# A nanobody against a DeoR-type protein from Erysipelotrichaceae

The target was a protein from the bacterial family Erysipelotrichaceae that contains a DeoR-type helix-turn-helix domain. The site lay near its C-terminus, where a helix rich in basic residues adjoined short strands and acidic loops.

Target sequence: MLTEERHQKLLNLVNTNQTVSTQELVDHLDTSESTLRRDLLELESKGLLWRIRGGAKARNIAGMNDNDSRVSARRTHNAPEKKKMAEFASQLIEPGDTVYIDGGTSTEFLIEQIQQKDAFYITNAIFHANKLAAKGFSVSLVGGQYKGVTETIIGEEACEFLGKYNFSIGFFGTNGVSQSGFTTPDISEGMLKRKAISRCQKSYVLADPSKFHLQQRVTFANPEDCTVITTKSADDLEGVIDMIALDKQQRKPA

Starting nanobody: QVQLQESGGGLVQAGGSLRLSCAASGTISRNSRMGWYRQAPGKERELVASIKGLSQIIYADSVKGRFTISRDNAKNTVYLQMNSLKPEDTAVYYCAVRFMSDDIFEDDLDYWGQGTQVTVSS

Modelled complex:
Amino acid sequence: MLTEERHQKLLNLVNTNQTVSTQELVDHLDTSESTLRRDLLELESKGLLWRIRGGAKARNIAGMNDNDSRVSARRTHNAPEKKKMAEFASQLIEPGDTVYIDGGTSTEFLIEQIQQKDAFYITNAIFHANKLAAKGFSVSLVGGQYKGVTETIIGEEACEFLGKYNFSIGFFGTNGVSQSGFTTPDISEGMLKRKAISRCQKSYVLADPSKFHLQQRVTFANPEDCTVITTKSADDLEGVIDMIALDKQQRKPA
Amino acid sequence: QVQLQESGGGLVQAGGSLRLSCAASGTISRNSRMGWYRQAPGKERELVASIKGLSQIIYADSVKGRFTISRDNAKNTVYLQMNSLKPEDTAVYYCAVRFMSDDIFEDDLDYWGQGTQVTVSS
Repeated sequence: MLTEERHQKLLNLVNTNQTVSTQELVDHLDTSESTLRRDLLELESKGLLWRIRGGAKARNIAGMNDNDSRVSARRTHNAPEKKKMAEFASQLIEPGDTVYIDGGTSTEFLIEQIQQKDAFYITNAIFHANKLAAKGFSVSLVGGQYKGVTETIIGEEACEFLGKYNFSIGFFGTNGVSQSGFTTPDISEGMLKRKAISRCQKSYVLADPSKFHLQQRVTFANPEDCTVITTKSADDLEGVIDMIALDKQQRKPA
Repeated sequence: QVQLQESGGGLVQAGGSLRLSCAASGTISRNSRMGWYRQAPGKERELVASIKGLSQIIYADSVKGRFTISRDNAKNTVYLQMNSLKPEDTAVYYCAVRFMSDDIFEDDLDYWGQGTQVTVSS
């Protein structure tokens, strides 16, 4: 059994049952206690569960998820910030680039701003692929499992698809930016984001300040793996994450 | 396996300059992260500067504006230009390469050099 498959089964059991014993995990996962202990350590460090005496407990992030849902429903309040970030990001694309564009609302604004027709675009998002094609760009859609709620492609086959590419530049959304890195609530989206980022020479996360100091269920990249494009930075994050703060560049008053 | 060879350290007067180089043996992807860390006596090792590709750069606040990191992917080499050196820059400087794991469940893989001494006299 692959480590990825084992971790997914472990998380499913924990999240379904809320609390599972070490023995239940050993029995269901056909693995040693020592391997399981290492798995639980790793998954807890990534914020995906809590270790407890004799087992593991589902991590309660309902408060953060509830707040993120409300922020997600209010994404239109951040439209000027997303447009400003998208305008800057679109200028980073050069002729001959192989460009990965992640799904999400921030990258939807980027699609609207893109003018570089001499680049090759790859995306996992149906909306992005359709929009790029309608604009006359060369676009490839990642193959794999369709996730209807987000209209994106995810899963192991999508990760294998990305493994065949070397990207000059990639653009990503995030649900949280903290000193611990970049996070999202969904493990399958996190796996694909990480795979794509690992294949990019340059990786940019479009994140308005509402995403700062939030930590969602899944860490998909470390602080140093991506540059953040934002309007206003945070002092504590600038020490560990490369940030392009567009309001700073425009010399706006503090 | 990756082996790192640092050069360019030494003794310099305050206000002076040094250029550190670090050549990596073996296959280094263009999207790996190379960087410089330093450790002063009695202190923990700290990031000085790191670069992914040719342009995604992080500097520690204490060196911004004075130090410049650059990278030559054809030579698998990272450079640190250190200007306006201060006595508090005195440390052993280590080169590091990080390969980002493409598996969310695996740790990144780091390689470290042996270090080179930089001493800044008053």

Residues were numbered sequentially along each chain, without an antibody numbering scheme. All structures and changes in binding were computed, and none was checked by experiment. Each mutant was built on and compared with the best design so far, called the reference.

## The edges of the site and the basic helix

The first mutant, D103N in the binder's CDR3, scored above the starting design. Both the old aspartate and the new asparagine only grazed target R194, so the contacts did not explain the gain. The edit removed a negative charge from an acidic loop with little change in shape, which may have eased repulsion within it. This mutant became the reference.

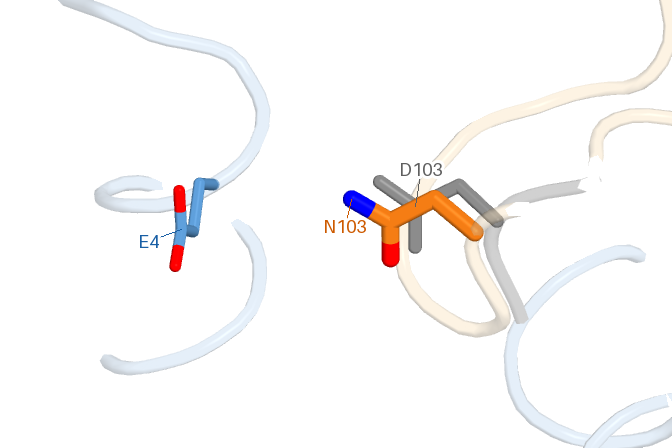
D103N is shown with target E4, with the old side chain in gray, the new one in orange and the target in blue. Throughout, dashed lines are the polar contacts of just the one model drawn; the text follows the consensus of the predictions, so the two can differ.

Combining R30Y in CDR1 with Y59I in CDR2 left predicted binding about level. The new Y30 rested against target Q201, which the arginine had only brushed, while either side chain at binder position 59 made marginal contact with target G239. Both positions appeared peripheral, and neither edit was kept.

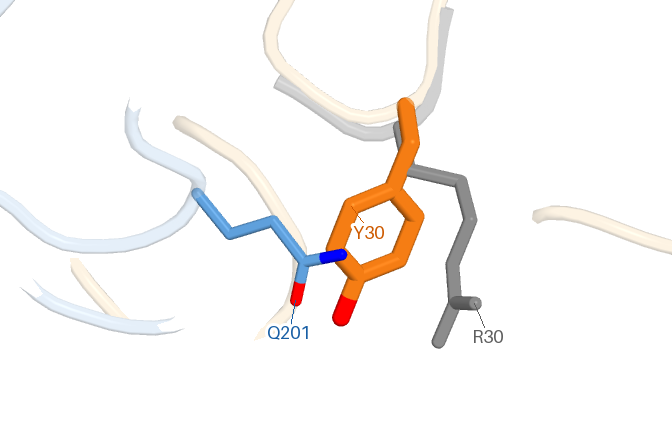
R30Y is shown with target Q201.

Q56N in CDR2, together with D102E in CDR3, was predicted to improve binding. The shorter N56 kept a hydrogen bond to target T227 and packed against D242, but gave up its contacts with K202 and S203. The longer E102 retained the salt bridge to target K195, added one to R199 and lay against S198. Elsewhere, binder F105 gained contact with target M191, and binder K52 lost its hydrogen bond to S203.

An acid able to reach both basic residues was a plausible source of the gain, although neither edit was tested alone. Both were carried forward.

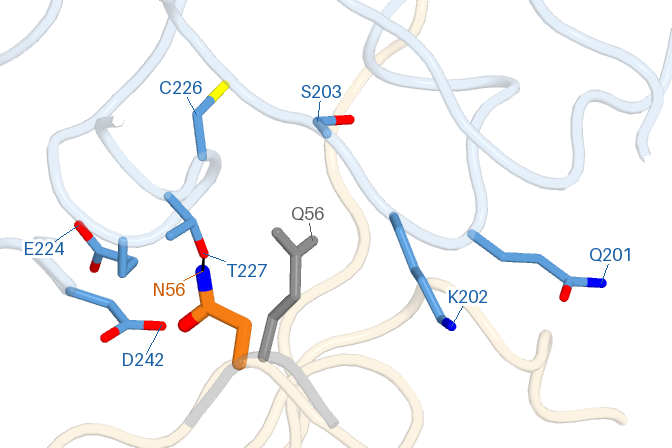
Q56N is shown with target K202, S203, T227, D242 and their neighbours.

## The centre of CDR3

The M100L mutant scored far below the reference. The binder's methionine had lain against target R194, I197, S198 and D225, whereas the leucine version could not be placed reliably on the target. Leucine is similarly hydrophobic but branched, so the site may have needed methionine's slender, flexible chain.

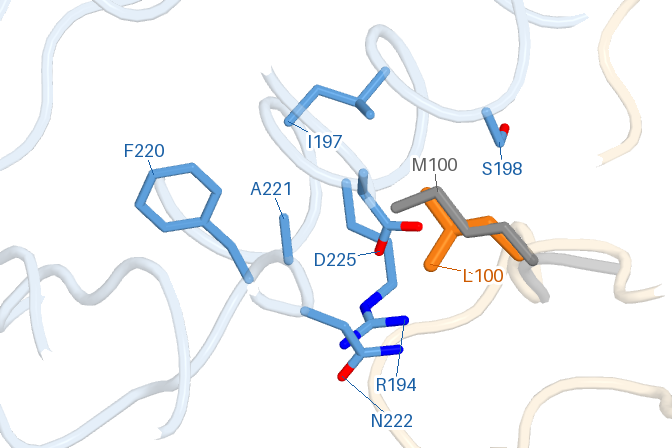
M100L is shown with target R194, I197, S198, D225 and nearby residues.

At the next binder position, S101D was predicted to impair binding severely. S101 had formed a hydrogen bond to target R194 through its backbone, and the mutant had no dependable binding geometry. Although aspartate can pair with arginine, a larger, charged side chain may have disturbed the loop shape that presented this backbone.

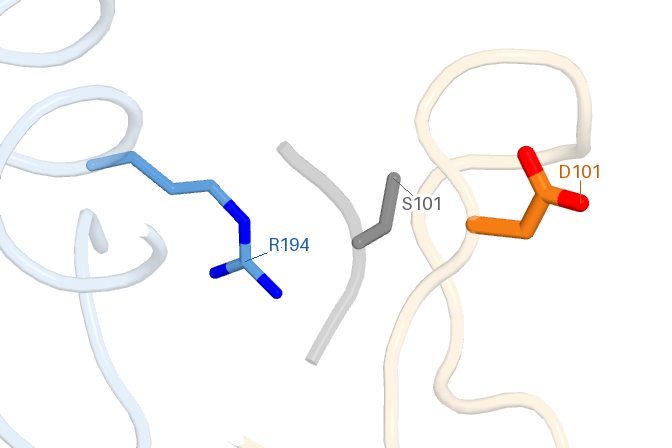
S101D, laid onto the reference pose, is shown with target R194.

## Polar contacts in CDR2 and CDR3

N56T made no appreciable difference to the score. Threonine preserved the hydrogen bond to target T227 and packed against C226 instead of D242. Binder K52 regained its bond to target S203, and the backbone of binder I57 bonded to D242. Either small polar residue seemed able to serve T227, and the reference kept N56.

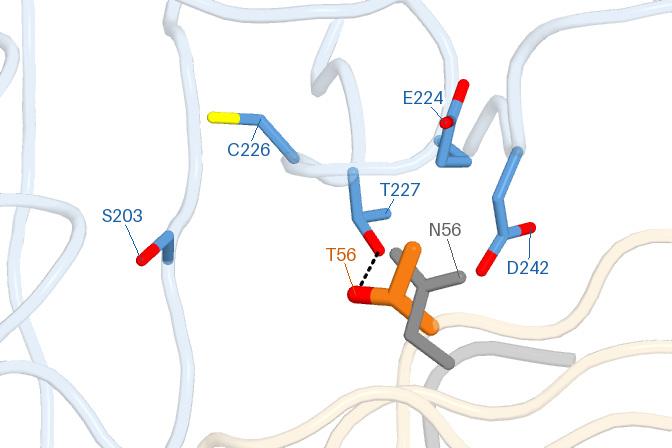
N56T is shown with target S203, E224, C226, T227 and D242.

A mutant carrying E102W and the reversion N103D fell far below the reference, and its placement on the target was uncertain. Tryptophan put a bulky, neutral ring where glutamate had paired with target K195 and R199. The reversion, at a position only skimming R194, undid an earlier gain. Both edits could have contributed, and their shares were not separated.

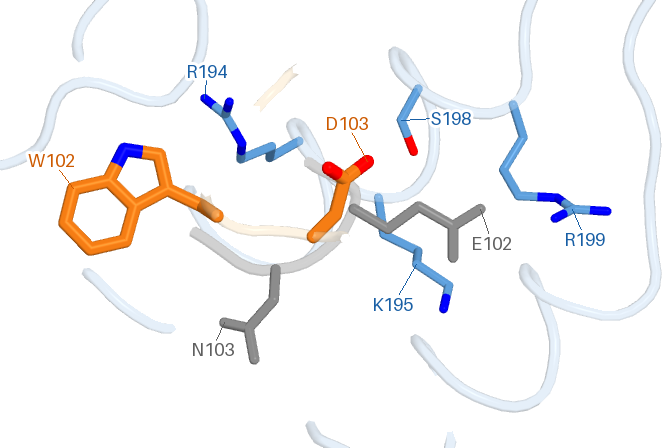
E102W and N103D, laid onto the reference pose, are shown with target R194, K195, S198 and R199.

R30W with D108E was predicted to impair binding. In CDR1, W30 spread over target N166, F167 and Q201, where arginine had hardly made contact. In CDR3, E108 kept the salt bridge to target R194 and no longer sat near the like charge of D225, but it lost the hydrogen bond to N222.

Binder N56 and S101 gained hydrogen bonds to the target's C226 backbone and R194, respectively. However, binder I104 lost contact with target F220, and binder F105 with I187. The longer acid may have shifted CDR3 off this hydrophobic patch, though the tryptophan could also have been responsible.

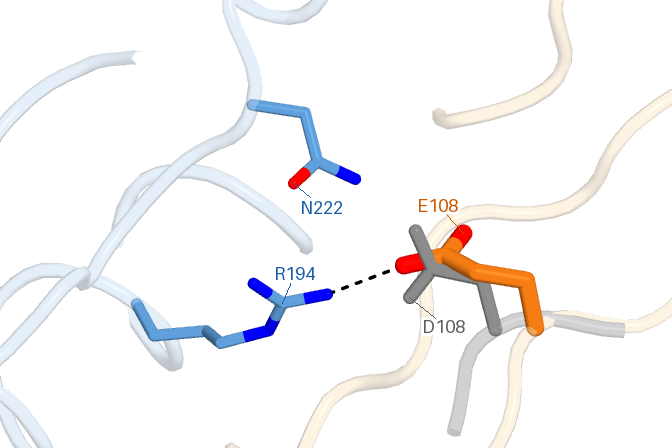
D108E is shown with target R194 and N222.

## The backbone contact with R194

With S101Y, the score dropped far below that of the reference. The serine's backbone bond to target R194 gave way to a complex too uncertain to interpret. An aromatic ring needs much more room than serine, and the loop may have had none to offer.

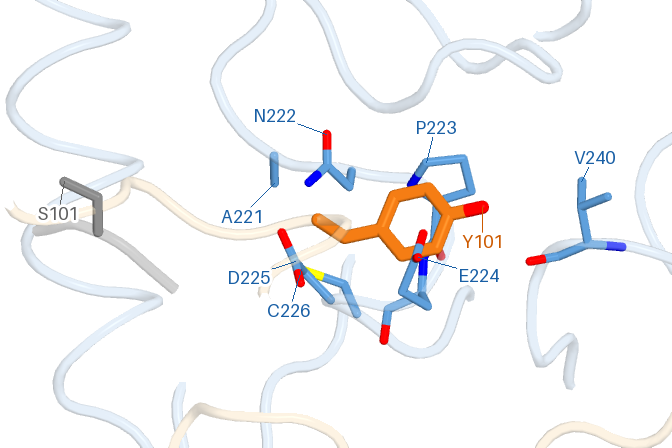
S101Y, laid onto the reference pose, is shown with target A221 to C226 and V240.

S101L, too, was predicted to weaken binding greatly, and no credible model remained in which to assess the bond to target R194. Acidic, aromatic and aliphatic replacements had now fared alike. All were larger than serine and lacked its short-reaching hydroxyl, suggesting a need for small size or for that particular group.

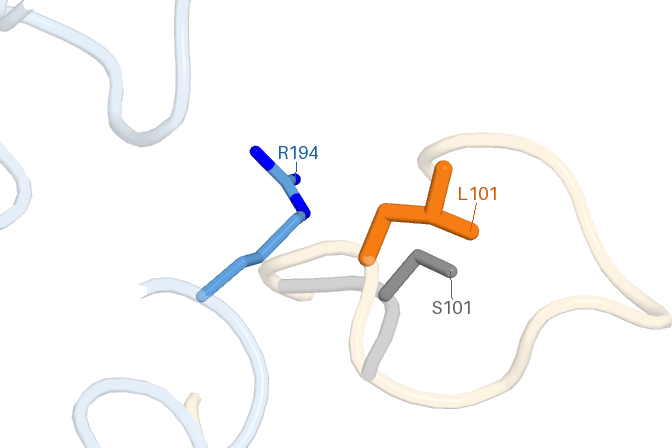
S101L, laid onto the reference pose, is shown with target R194.

## The end of the helix and the packing around it

The pair N31Q and I58T scored far below the reference and gave no well-defined complex. Binder N31 in CDR1 had hydrogen-bonded to the backbone of target S198, and binder I58 in CDR2 had packed against E224 and V240. Glutamine may have overshot the backbone, or the smaller, polar threonine may have packed poorly. The result could not be assigned to either edit.

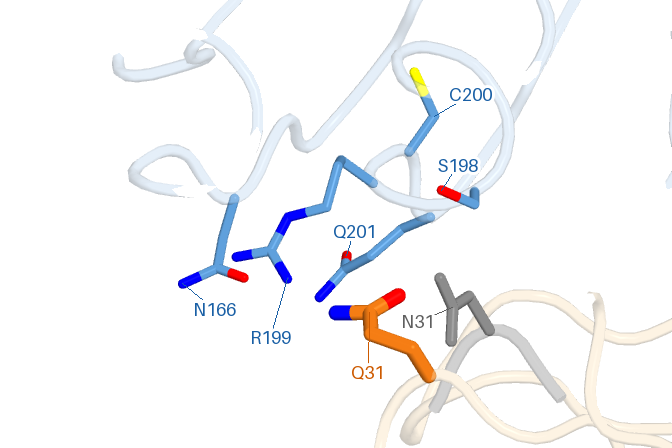
N31Q is shown with target N166, S198, R199, C200 and Q201.

On its own, I58L was predicted to improve binding. Leucine kept the contacts with target E224 and V240 and extended them to I241 and D242, while binder N56 gained a hydrogen bond to the backbone of target C226. Moving the branch one carbon outward apparently fitted the same hydrophobic bulk more closely to this loop. The mutant became the new reference.

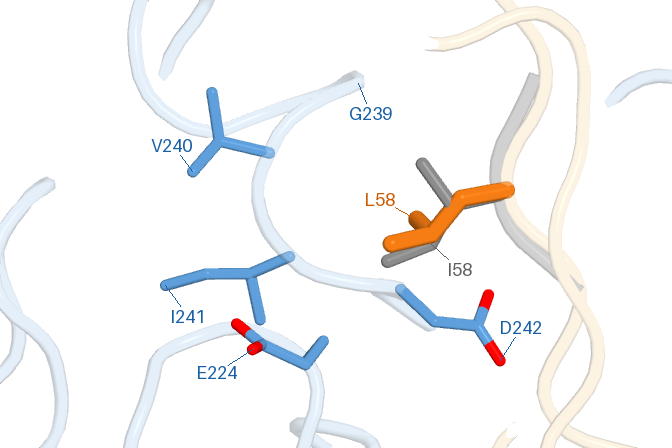
I58L is shown with target E224, G239, V240, I241 and D242.

Tested in this background, M100L again scored far below the reference. This time the complex could be modelled, and leucine touched the same target residues as methionine: R194, I197, S198 and D225. Binder N56 lost its bond to the target's C226 backbone, binder R30 settled against Q201, and binder D108 was no longer close to D225. These shifts hardly explained so large a loss. Shape may have mattered in a way that the identity of the neighbours did not reveal.

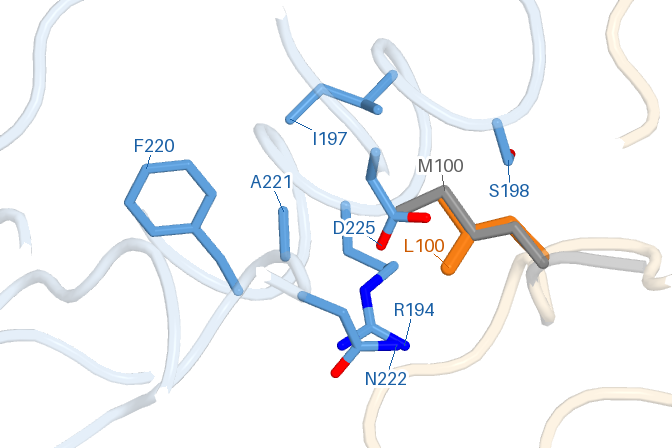
M100L in the L58 background is shown with target R194, I197, S198, D225 and nearby residues.

## The acidic loop at E224 and D225

A large loss of binding was predicted for K52H in CDR2. Lysine had donated a hydrogen bond to the backbone of target D225, and the histidine mutant found no convincing position on the target. Being shorter and mostly uncharged, histidine probably could supply neither the reach nor the positive charge suited to this loop.

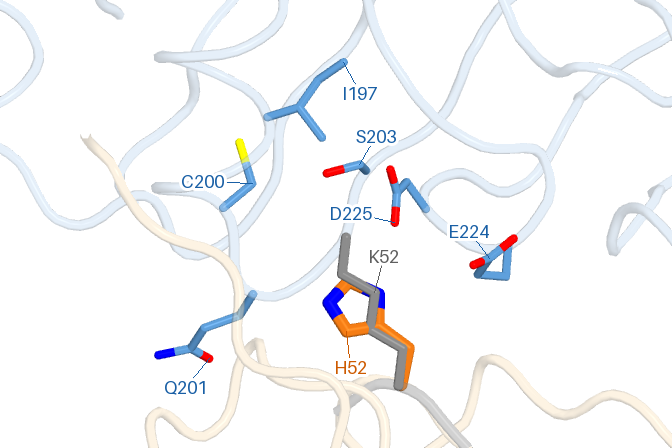
K52H, laid onto the reference pose, is shown with target S203, E224, D225 and nearby residues.

L58S combined with D108I also scored far below the reference, leaving the binding geometry unresolved. Serine lacked the bulk that leucine had laid against target E224 and V240 to D242. Isoleucine could form neither aspartate's salt bridge to target R194 nor its hydrogen bond to N222. Either loss might have sufficed.

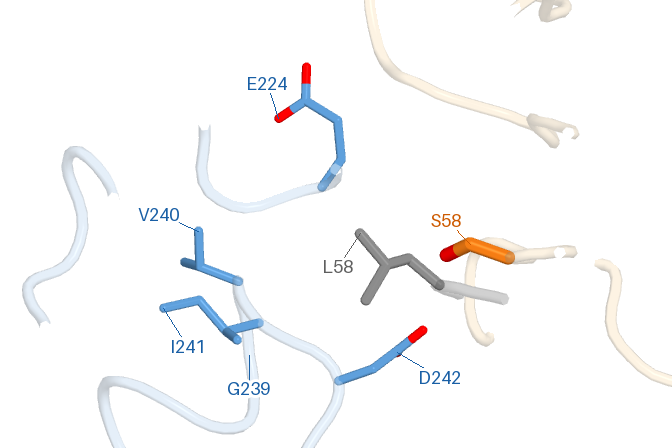
L58S is shown with target E224, G239, V240, I241 and D242.

R33Y in CDR1 was predicted to impair binding sharply, and the mutant could not be positioned with confidence. Arginine had lain along target E224 and hydrogen-bonded to its backbone. A rigid, neutral ring was presumably a poor substitute for a flexible, positive donor beside the acidic loop.

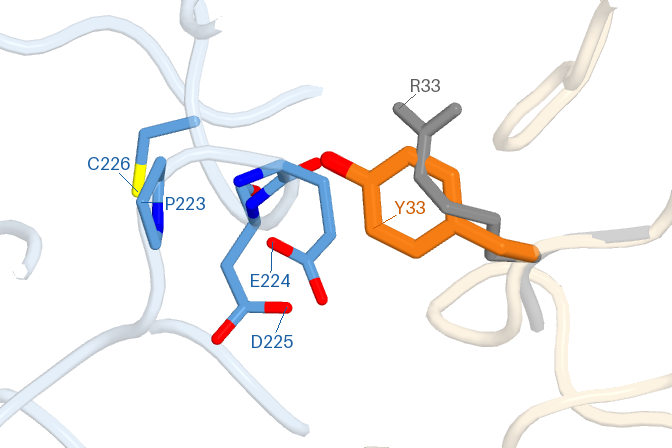
R33Y, laid onto the reference pose, is shown with target P223, E224, D225 and C226.

## The whole interface

The best design carried Q56N, I58L, D102E and D103N. It scored far above the starting nanobody, and its interface was predicted with confidence.

Final nanobody: QVQLQESGGGLVQAGGSLRLSCAASGTISRNSRMGWYRQAPGKERELVASIKGLSNILYADSVKGRFTISRDNAKNTVYLQMNSLKPEDTAVYYCAVRFMSENIFEDDLDYWGQGTQVTVSS

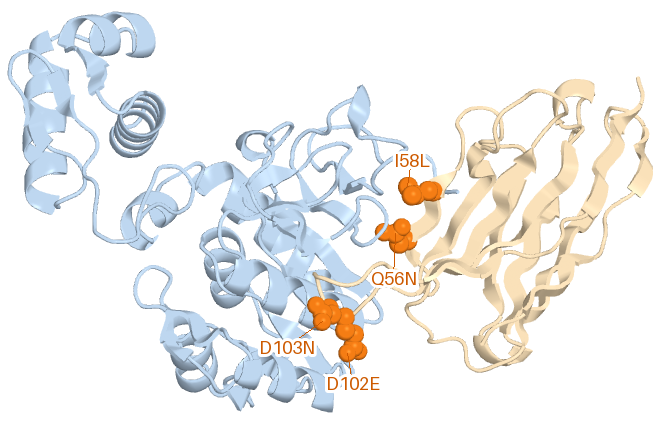
The final complex is shown with the target in pale blue, the binder in pale orange and the changed side chains as orange spheres.

Against the target's basic helix, the predictions favored acids in the binder: E102 spanning K195 and R199, and D108 joining R194 to the nearby N222. Both preferences rested on paired edits. Between these acids, the binder did best with the unbranched M100 and the small S101, and with neutral asparagine at 103. Binder I104 and F105, never edited, covered the hydrophobic patch of target I187, M191 and F220.

Against the acidic loop, the predictions favored the long, basic R33 and K52 as donors to the target backbone, alongside the untested binder R98, which paired with E224. They also favored leucine at binder position 58, a small polar residue at 56 for target T227, and, less certainly, asparagine at 31 for the backbone at the helix end.

The changes to avoid were leucine at binder position 100, larger side chains at 101 and rings in place of R33 or K52. Mutants that removed the acid at 102 or 108, or made 58 small and polar, also fared badly, though always with a second edit. Aromatic bulk at 30 brought no evident benefit. Every predicted gain came from conservative edits to length, branching or charge.